# Designing an antibody Fv against a (2Fe-2S) ferredoxin domain

The target, a (2Fe-2S) ferredoxin domain-containing protein from Eubacteriales: MEISVCVGSSCFLRGAPQVLEALQREIASHRLEQKVILKGSFCLNSCTRGVTVVLDQQVFTGVLPEAVPELFLSHVLAKLALQ

The starting antibody Fv: VH: EVQLVQSGAEVKKPGASVKVSCKASGYTITDHDMYWVRQAPGQGLEWIGEIDPEDGETNFNEKFKSRATLTVDTSTSTAYLELSSLRSEDTAVYYCARGKTLDYWGQGTLVTVSS VL: DIQMTQSPSSLSASVGDRVTITCKASQNINKYLAWFQQKPGKAPKGLIYSAWLLMSGVPSRFSGSGSGTDFTLTISSLQPEDFATYYCQQFSSDSLTFGQGTKVEIK

Folding the sequences together gives this model.
Amino acid sequence: MEISVCVGSSCFLRGAPQVLEALQREIASHRLEQKVILKGSFCLNSCTRGVTVVLDQQVFTGVLPEAVPELFLSHVLAKLALQ
Amino acid sequence: EVQLVQSGAEVKKPGASVKVSCKASGYTITDHDMYWVRQAPGQGLEWIGEIDPEDGETNFNEKFKSRATLTVDTSTSTAYLELSSLRSEDTAVYYCARGKTLDYWGQGTLVTVSS
Amino acid sequence: DIQMTQSPSSLSASVGDRVTITCKASQNINKYLAWFQQKPGKAPKGLIYSAWLLMSGVPSRFSGSGSGTDFTLTISSLQPEDFATYYCQQFSSDSLTFGQGTKVEIK
Repeated sequence: MEISVCVGSSCFLRGAPQVLEALQREIASHRLEQKVILKGSFCLNSCTRGVTVVLDQQVFTGVLPEAVPELFLSHVLAKLALQ
Repeated sequence: EVQLVQSGAEVKKPGASVKVSCKASGYTITDHDMYWVRQAPGQGLEWIGEIDPEDGETNFNEKFKSRATLTVDTSTSTAYLELSSLRSEDTAVYYCARGKTLDYWGQGTLVTVSS
Repeated sequence: DIQMTQSPSSLSASVGDRVTITCKASQNINKYLAWFQQKPGKAPKGLIYSAWLLMSGVPSRFSGSGSGTDFTLTISSLQPEDFATYYCQQFSSDSLTFGQGTKVEIK
């Protein structure tokens, strides 16, 4: 599973580094380093809506660091369990 | 398909000025700051300055502050660097790049200053 | 201004070699460091963001590590297309600064 995080300038100001750290913590705490890969990408044409994260081809905008654990549970762990 | 397309190469004499354009497409120019970086032949990258296209606020490398002017025309989605009092040491490729992370780069504009 | 010092200034290596390039900041920049690759006649291309995050489309043989003042770019198995100059860039402060570059030549 690949997770892409927008690292463009607008997403940087809205917390991309903190979202990245939160995603790393979730991957490490669930020991998924070999199943989940983080990549950087540039947002779609407008990054004014906050941090954009792509989880298994689904796009999530406005992602805050504190929302990452729930997003990971519902869209990463749940999908890996169904495999 | 974000693109930054710069104006063509320039040849200038010492003491002249040059104005390099950078036309943005594929995004709204006011959404991201514009950075300017140069590279002298065989040398490394050197930051010149940045402009916030929304309000025109600028920040410069101290080395260029007295000679560089950054502007944006939002109606044409075009950023400009003007460098005055040119010297042979200003011979370089000049790049525009988007945002603090420099995520997209223009193709570069060679400015040659010869006496 | 935050000075960025790269080592080495140049290196020669064979295809398949492990290559390590270091970048040292004059003050703590946390993880706010990017690595760029530049081929002759081309604009720089971003490889690594935030010291360690591999950009999409960049081969997995590239990796980055470090935090604070000491950072490393590693190419695990050098390929002919990796002939280029590599730059680190800090974006921690309002002033951007680059390392002086490391030229990688393939023998």

The site combines helical residues (Ser9, Ser10, Phe12, Pro17, Leu20, Glu21 and Gln24), a strand from Leu38 to Ser41, and the loop residues Val7, Gly8 and Phe42. At the start, the antibody's CDR-L2 lies along the strand, CDR-H3 meets Val7 and Phe42, and CDR-L1 and CDR-L3 rest against Phe12.

Antibody residues are marked heavy-chain or light-chain and numbered sequentially along each chain; unmarked residues are the target's. All structures and binding effects described here are computed, and none is measured.

1. What does light-chain Trp52→Leu + light-chain Met55→Glu do to the starting design? Predicted affinity decreases. In the starting design, light-chain Trp52 lies against Leu20, Gln24 and Leu38, while light-chain Met55 nestles among Val7, Gly40, Ser41 and Phe42. The mutant cannot be placed reliably on the target, so its contacts are unknown. Burying a charge beside Val7 and Phe42 is a plausible cost, although the two CDR-L2 changes cannot be judged separately. The starting design remains the current lead.

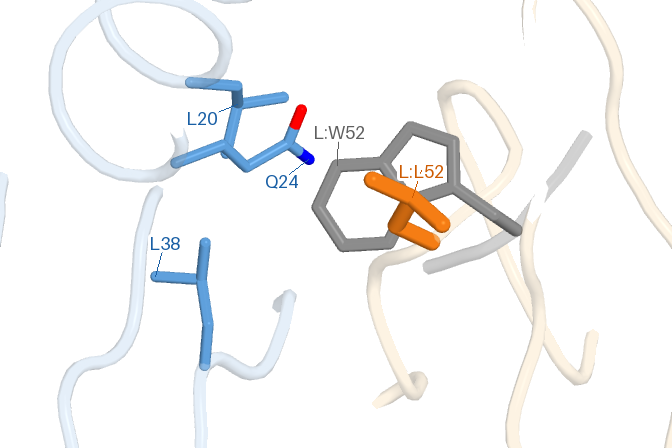
Light-chain Trp52→Leu beside Leu20, Gln24 and Leu38, with the old side chain in gray, the new one in orange and target residues in blue. Throughout, dashed lines are the polar contacts of just the one model drawn; the text counts only contacts that most of the models share.

2. How does heavy-chain Gly26→Ser fare? Predicted affinity stays about the same. The glycine, in CDR-H1, forms a backbone hydrogen bond to Asn45, whereas the serine only grazes that residue. This suggests that the bond, at the edge of the site, contributes little. The change is not kept.

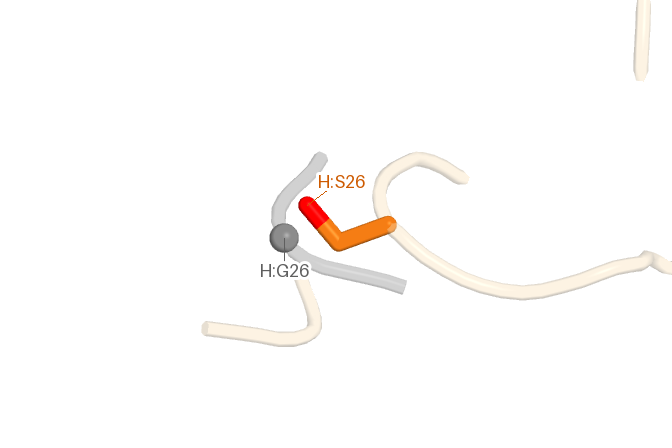
Heavy-chain Gly26→Ser, with no target residue near enough to be drawn.

3. What follows from light-chain Leu54→Glu? This change is expected to enhance affinity. The leucine, in CDR-L2, engages the target through a backbone-to-backbone hydrogen bond with Gly40. Glutamate preserves that bond and adds a salt bridge to Lys39. As this is the only change, the new charge pair is the likely source of the gain. The mutant becomes the current lead.

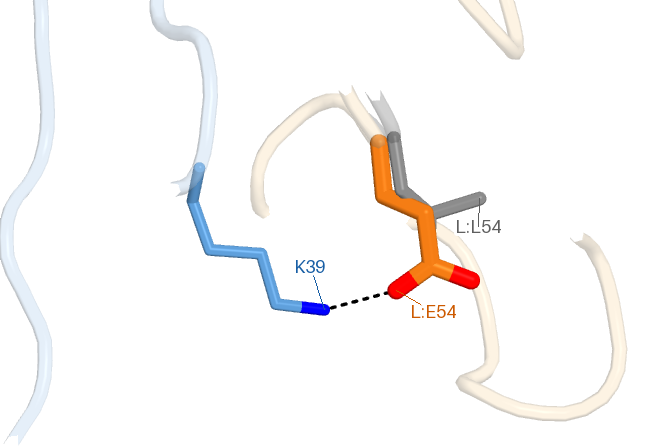
Light-chain Leu54→Glu next to the target's Lys39.

4. What about heavy-chain Asp103→Arg + light-chain Leu53→Met + light-chain Glu54→Gln? By the model, this mutant is far less likely to bind. In the current lead, heavy-chain Asp103 of CDR-H3 touches Gly8 and Phe42 and hydrogen-bonds to the backbone and side chain of Ser9. Light-chain Leu53 fits between Leu20 and the strand from Leu38 to Gly40, and light-chain Glu54 pairs with Lys39. No dependable bound structure emerges for the mutant. Chemically, arginine cannot accept hydrogen bonds as aspartate does, and glutamine cannot form a salt bridge, so both may contribute. The current lead stands.

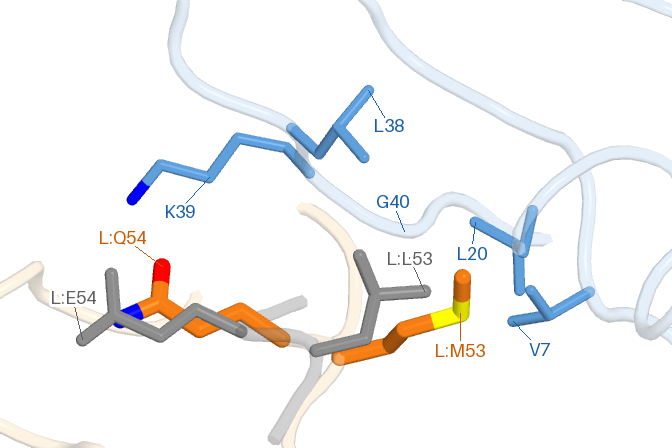
Light-chain Leu53→Met + light-chain Glu54→Gln, overlaid on the earlier design's pose, with Val7, Leu20 and Leu38 to Gly40.

5. Where does heavy-chain Asp103→Glu + heavy-chain Tyr104→Asp + light-chain Leu53→Val leave the design? Predicted affinity is essentially unchanged. Heavy-chain Glu103 reproduces the aspartate's contacts with Gly8, Ser9 and Phe42, while heavy-chain Asp104 gives up the tyrosine's contact with Phe42. The shorter light-chain Val53 reaches Leu20 and Lys39 but no longer Leu38 or Gly40. Elsewhere, heavy-chain Lys100 and heavy-chain Thr101 gain hydrogen bonds to Ser9, as the threonine leaves Phe12 and heavy-chain His32 leaves Ser9 and Ser10. Gains and losses may cancel, and the mutant is set aside.

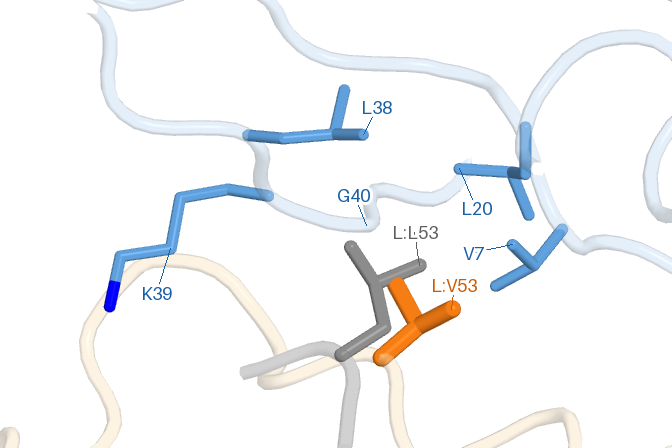
Light-chain Leu53→Val among Val7, Leu20, Leu38, Lys39 and Gly40.

6. What is the effect of heavy-chain Asp33→Glu + heavy-chain Asp103→Glu + light-chain Ser50→Leu? The modelled interface improves. Light-chain Ser50 in CDR-L2 only brushes Leu20, but leucine settles against Phe12 and Pro17, a nonpolar surface suited to it. Heavy-chain Glu103 keeps the aspartate's partners, and heavy-chain position 33 in CDR-H1 has no lasting target contact with either side chain. Heavy-chain Thr101 shifts its hydrogen bond from the side chain of Ser9 to the backbone, and heavy-chain His32 loses touch with Ser9 and Ser10. The added hydrophobic contact is a plausible explanation, though it is not tested alone. All three changes enter the current lead.

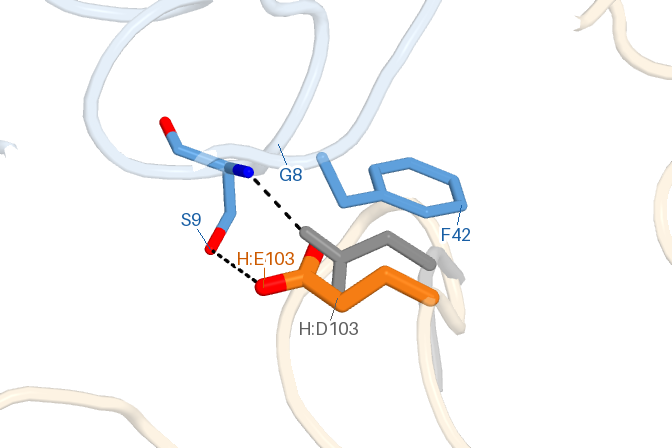
Heavy-chain Asp103→Glu with Gly8, Ser9 and Phe42.

7. How does the design respond to heavy-chain Glu103→Asp + light-chain Tyr32→Asn? The pair is expected to reduce affinity. Heavy-chain Asp103 retains Phe42 but loses Gly8 and the hydrogen bonds to Ser9, and heavy-chain Thr101 also loses its bond to the Ser9 backbone. In CDR-L1, light-chain Tyr32 leans on Phe12, which the small, polar asparagine hardly reaches. Either loss could matter. Aspartate does bond to Ser9 in an earlier lead, so its shorter reach is not a full explanation. Neither change is adopted.

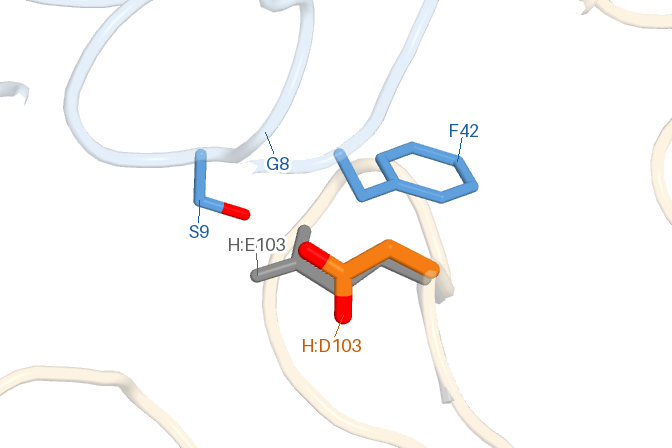
Heavy-chain Glu103→Asp beside Gly8, Ser9 and Phe42.

8. What comes of light-chain Trp52→Ile + light-chain Phe91→Met? Predicted affinity increases. Light-chain Ile52 only skims Leu20 and Gln24, giving up the tryptophan's fuller contact with them and with Leu38. In CDR-L3, light-chain Met91 meets Phe12 as the phenylalanine does. These local contacts do not explain the gain. It may come from a small adjustment of the whole Fv, since heavy-chain His32 now hydrogen-bonds to Ser9, and heavy-chain Thr101 bonds to the Val7 backbone and touches Phe12. Both changes are carried forward.

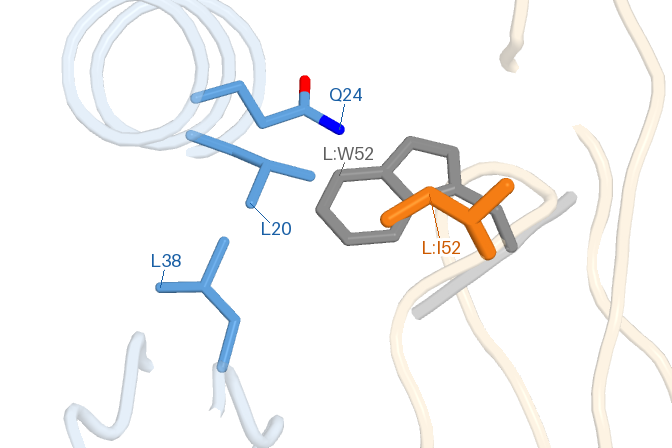
Light-chain Trp52→Ile with Leu20, Gln24 and Leu38.

9. What happens with heavy-chain Thr101→Met + light-chain Tyr32→Ser? The modelled interface deteriorates. Heavy-chain Thr101, in CDR-H3, uses its hydroxyl to bond to the backbone of Val7 and Ser9. Methionine lies against Val7, Ser9 and Phe12 and bonds to Ser9 through its own backbone, as heavy-chain Lys100 now does, but it has no hydroxyl. Light-chain Ser32 scarcely reaches Phe12, where the tyrosine covers both Phe12 and Pro17. Hydrogen bonds from heavy-chain His32 to Ser9 and from light-chain Lys31 to Pro17 also disappear. The missing hydroxyl and missing ring may both count, and the current lead is retained.

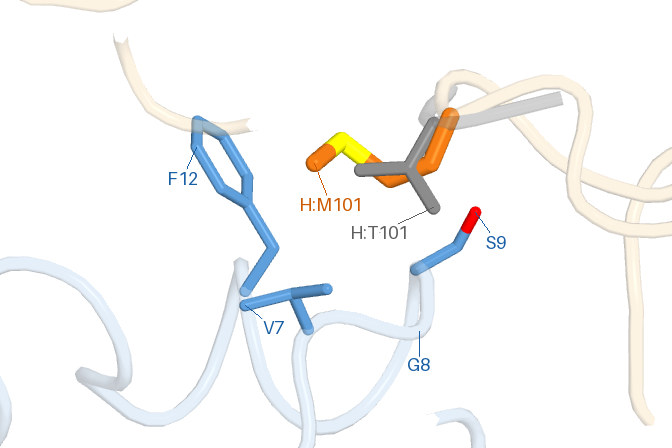
Heavy-chain Thr101→Met near Val7, Gly8, Ser9 and Phe12.

10. How does light-chain Tyr49→Asn + light-chain Leu50→Tyr compare with the current lead? Predicted affinity decreases sharply. Light-chain Tyr49, a framework residue, spans Val7 and Phe42, while asparagine reaches only Val7. Light-chain Tyr50 keeps the leucine's contacts with Pro17 and Leu20, but trades Phe12 for contact and a hydrogen bond with Glu21. Light-chain Lys31 also loses Pro17, and heavy-chain His32 its bond to Ser9. The new polar contact apparently cannot repay these losses, which include packing against both target phenylalanines. The mutant is dropped.

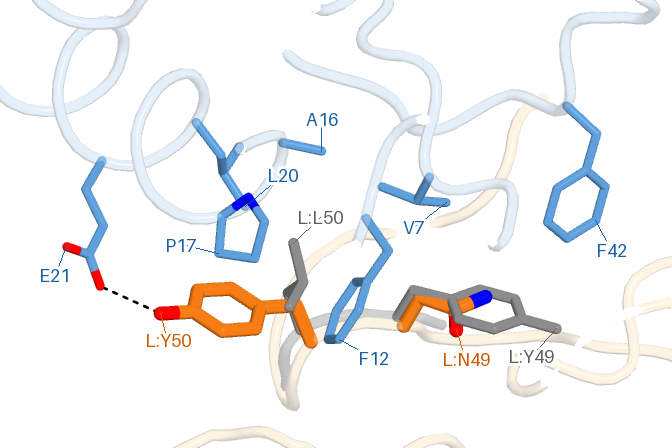
Light-chain Tyr49→Asn + light-chain Leu50→Tyr with Val7, Phe12, Pro17, Leu20, Glu21 and Phe42.

11. What results from heavy-chain Thr101→Pro + heavy-chain Glu103→Val + light-chain Leu50→Val? The combination is expected to reduce affinity greatly. Nonpolar contact remains plentiful: heavy-chain Pro101 meets Val7, Phe12 and Leu13, heavy-chain Val103 meets Val7 and Phe42, and light-chain Val50 adds Ala16 to the leucine's partners. However, neither new heavy-chain side chain can make the former hydrogen bonds to Val7 and Ser9. Light-chain Lys31 also loses its bond to Pro17 and its salt bridge with Glu21. Hydrophobic contact seems a poor substitute for these polar links, and none of the changes is kept.

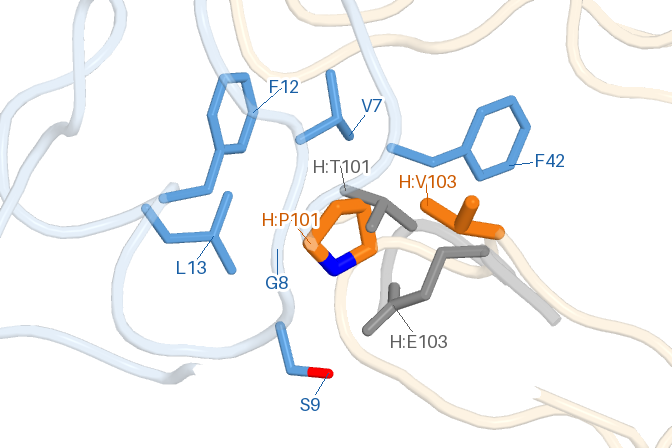
Heavy-chain Thr101→Pro + heavy-chain Glu103→Val with Val7 to Ser9, Phe12, Leu13 and Phe42.

12. What does heavy-chain Lys100→Ser + light-chain Lys31→Arg bring? The model makes this mutant less likely to bind. Heavy-chain position 100 has only glancing contact either way. Light-chain Lys31, in CDR-L1, lies along Pro17 and Glu21, bonding to the backbone of the first and forming a salt bridge with the second. Arginine instead hydrogen-bonds to Gln24, and heavy-chain His32 loses its bond to Ser9. This suggests that side-chain shape matters here as well as charge, although the changes are not separated. The current lead holds.

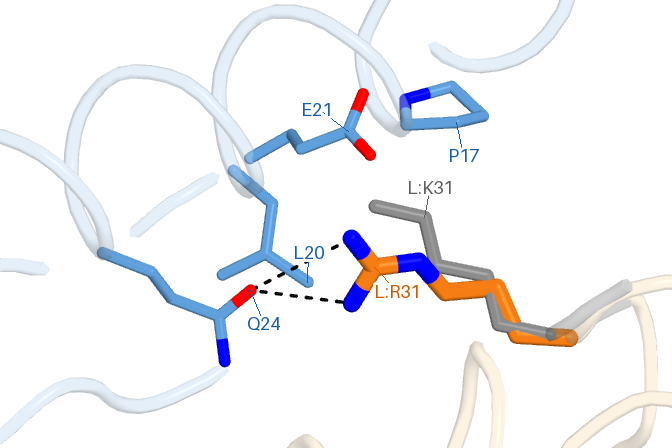
Light-chain Lys31→Arg alongside Pro17, Leu20, Glu21 and Gln24.

13. How does heavy-chain Glu103→Val + light-chain Leu53→Tyr turn out? Predicted affinity decreases steeply. The mutant's position on the target is too uncertain for contacts to be read. Valine cannot replace the glutamate's hydrogen bonds to Ser9, and tyrosine may be too bulky for the leucine's place between Leu20 and the strand. Both changes are discarded.

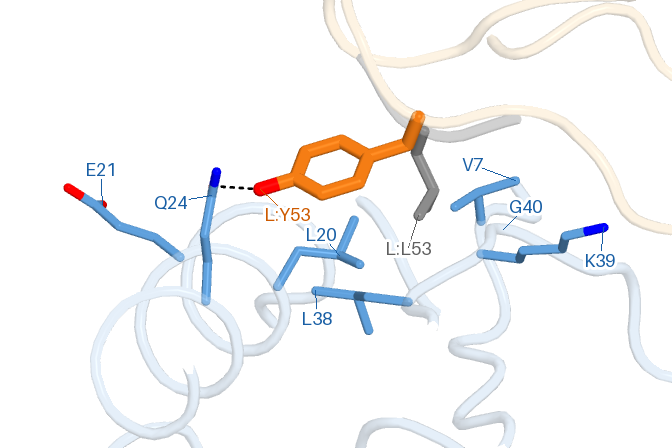
Light-chain Leu53→Tyr with Val7, Leu20, Glu21, Gln24 and Leu38 to Gly40.

14. What is the effect of heavy-chain Tyr104→Phe? By the model, the mutant is about as likely to bind as the current lead. The CDR-H3 tyrosine only brushes Phe42, whereas phenylalanine rests against Phe42 and Leu44. The extra contact brings no clear benefit, which suggests that this position bears little of the load. The tyrosine stays.

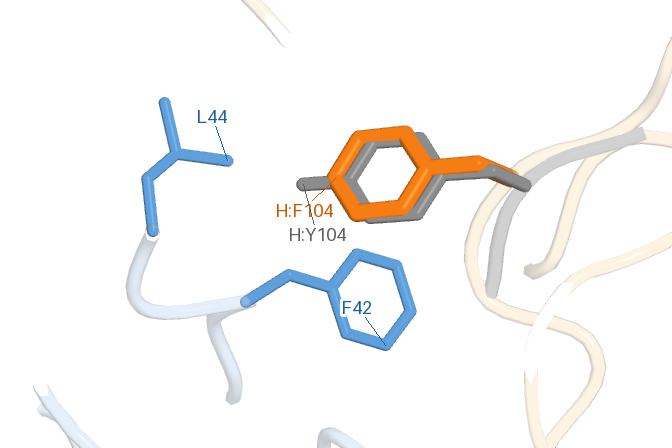
Heavy-chain Tyr104→Phe next to Phe42 and Leu44.

15. What about heavy-chain Thr101→Leu + light-chain Leu53→Tyr? These changes are expected to reduce affinity severely. No trustworthy bound arrangement is found. Leucine lacks the hydroxyl that links heavy-chain Thr101 to the backbone of Val7 and Ser9, and light-chain Tyr53 may again crowd Leu20 and the strand. Both mutants with this tyrosine fare badly, but each also removes a polar CDR-H3 side chain, so the cause remains unresolved. The current lead is unchanged.

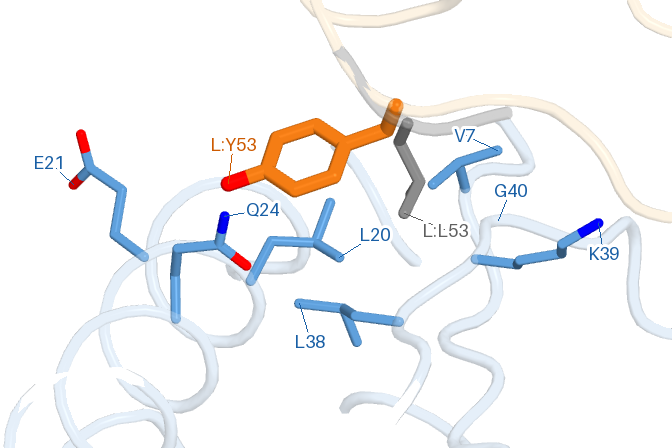
Light-chain Leu53→Tyr amid Val7, Leu20, Glu21, Gln24, Leu38, Lys39 and Gly40.

The best design overall is mutant 8: VH: EVQLVQSGAEVKKPGASVKVSCKASGYTITDHEMYWVRQAPGQGLEWIGEIDPEDGETNFNEKFKSRATLTVDTSTSTAYLELSSLRSEDTAVYYCARGKTLEYWGQGTLVTVSS VL: DIQMTQSPSSLSASVGDRVTITCKASQNINKYLAWFQQKPGKAPKGLIYLAILEMSGVPSRFSGSGSGTDFTLTISSLQPEDFATYYCQQMSSDSLTFGQGTKVEIK

It carries heavy-chain Asp33→Glu + heavy-chain Asp103→Glu + light-chain Ser50→Leu + light-chain Trp52→Ile + light-chain Leu54→Glu + light-chain Phe91→Met. By the model, it is far more likely to bind than the starting design, and its interface is predicted with confidence.

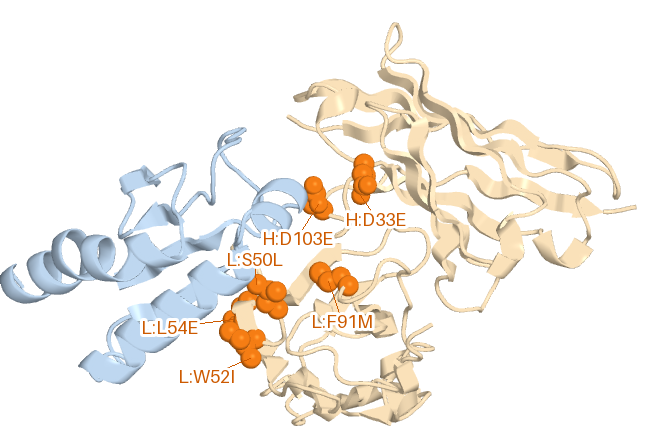
The final complex, with the target in pale blue, the antibody in pale orange and side chains that differ from the start as orange spheres.

What does this target want from a binder? Along the strand, the predictions favor backbone hydrogen bonds to Gly40 from light-chain positions 54 and 56, with light-chain Glu54 facing Lys39, the only gain traced to a single change. They also favor moderately sized nonpolar neighbours, such as light-chain Leu53 and light-chain Met55.

Over Phe12, Pro17 and Leu20, they favor hydrophobic cover from light-chain Tyr32, light-chain Leu50 and light-chain Met91, bordered by light-chain Lys31 pairing with Glu21. Around Val7, Ser9 and Phe42, they favor the ring of light-chain Tyr49, a small hydroxyl-bearing side chain at heavy-chain position 101 and a carboxylate at heavy-chain position 103. Heavy-chain positions 26 and 104 appear tolerant, and light-chain position 52 needs no large ring.

The evidence on what to avoid comes from combined changes. It points away from nonpolar replacements at heavy-chain positions 101 and 103, and from arginine at the latter. In the light chain, the predictions disfavor small polar residues at 32 and 49, tyrosine at 50 and 53, arginine at 31 and a negative charge at 55.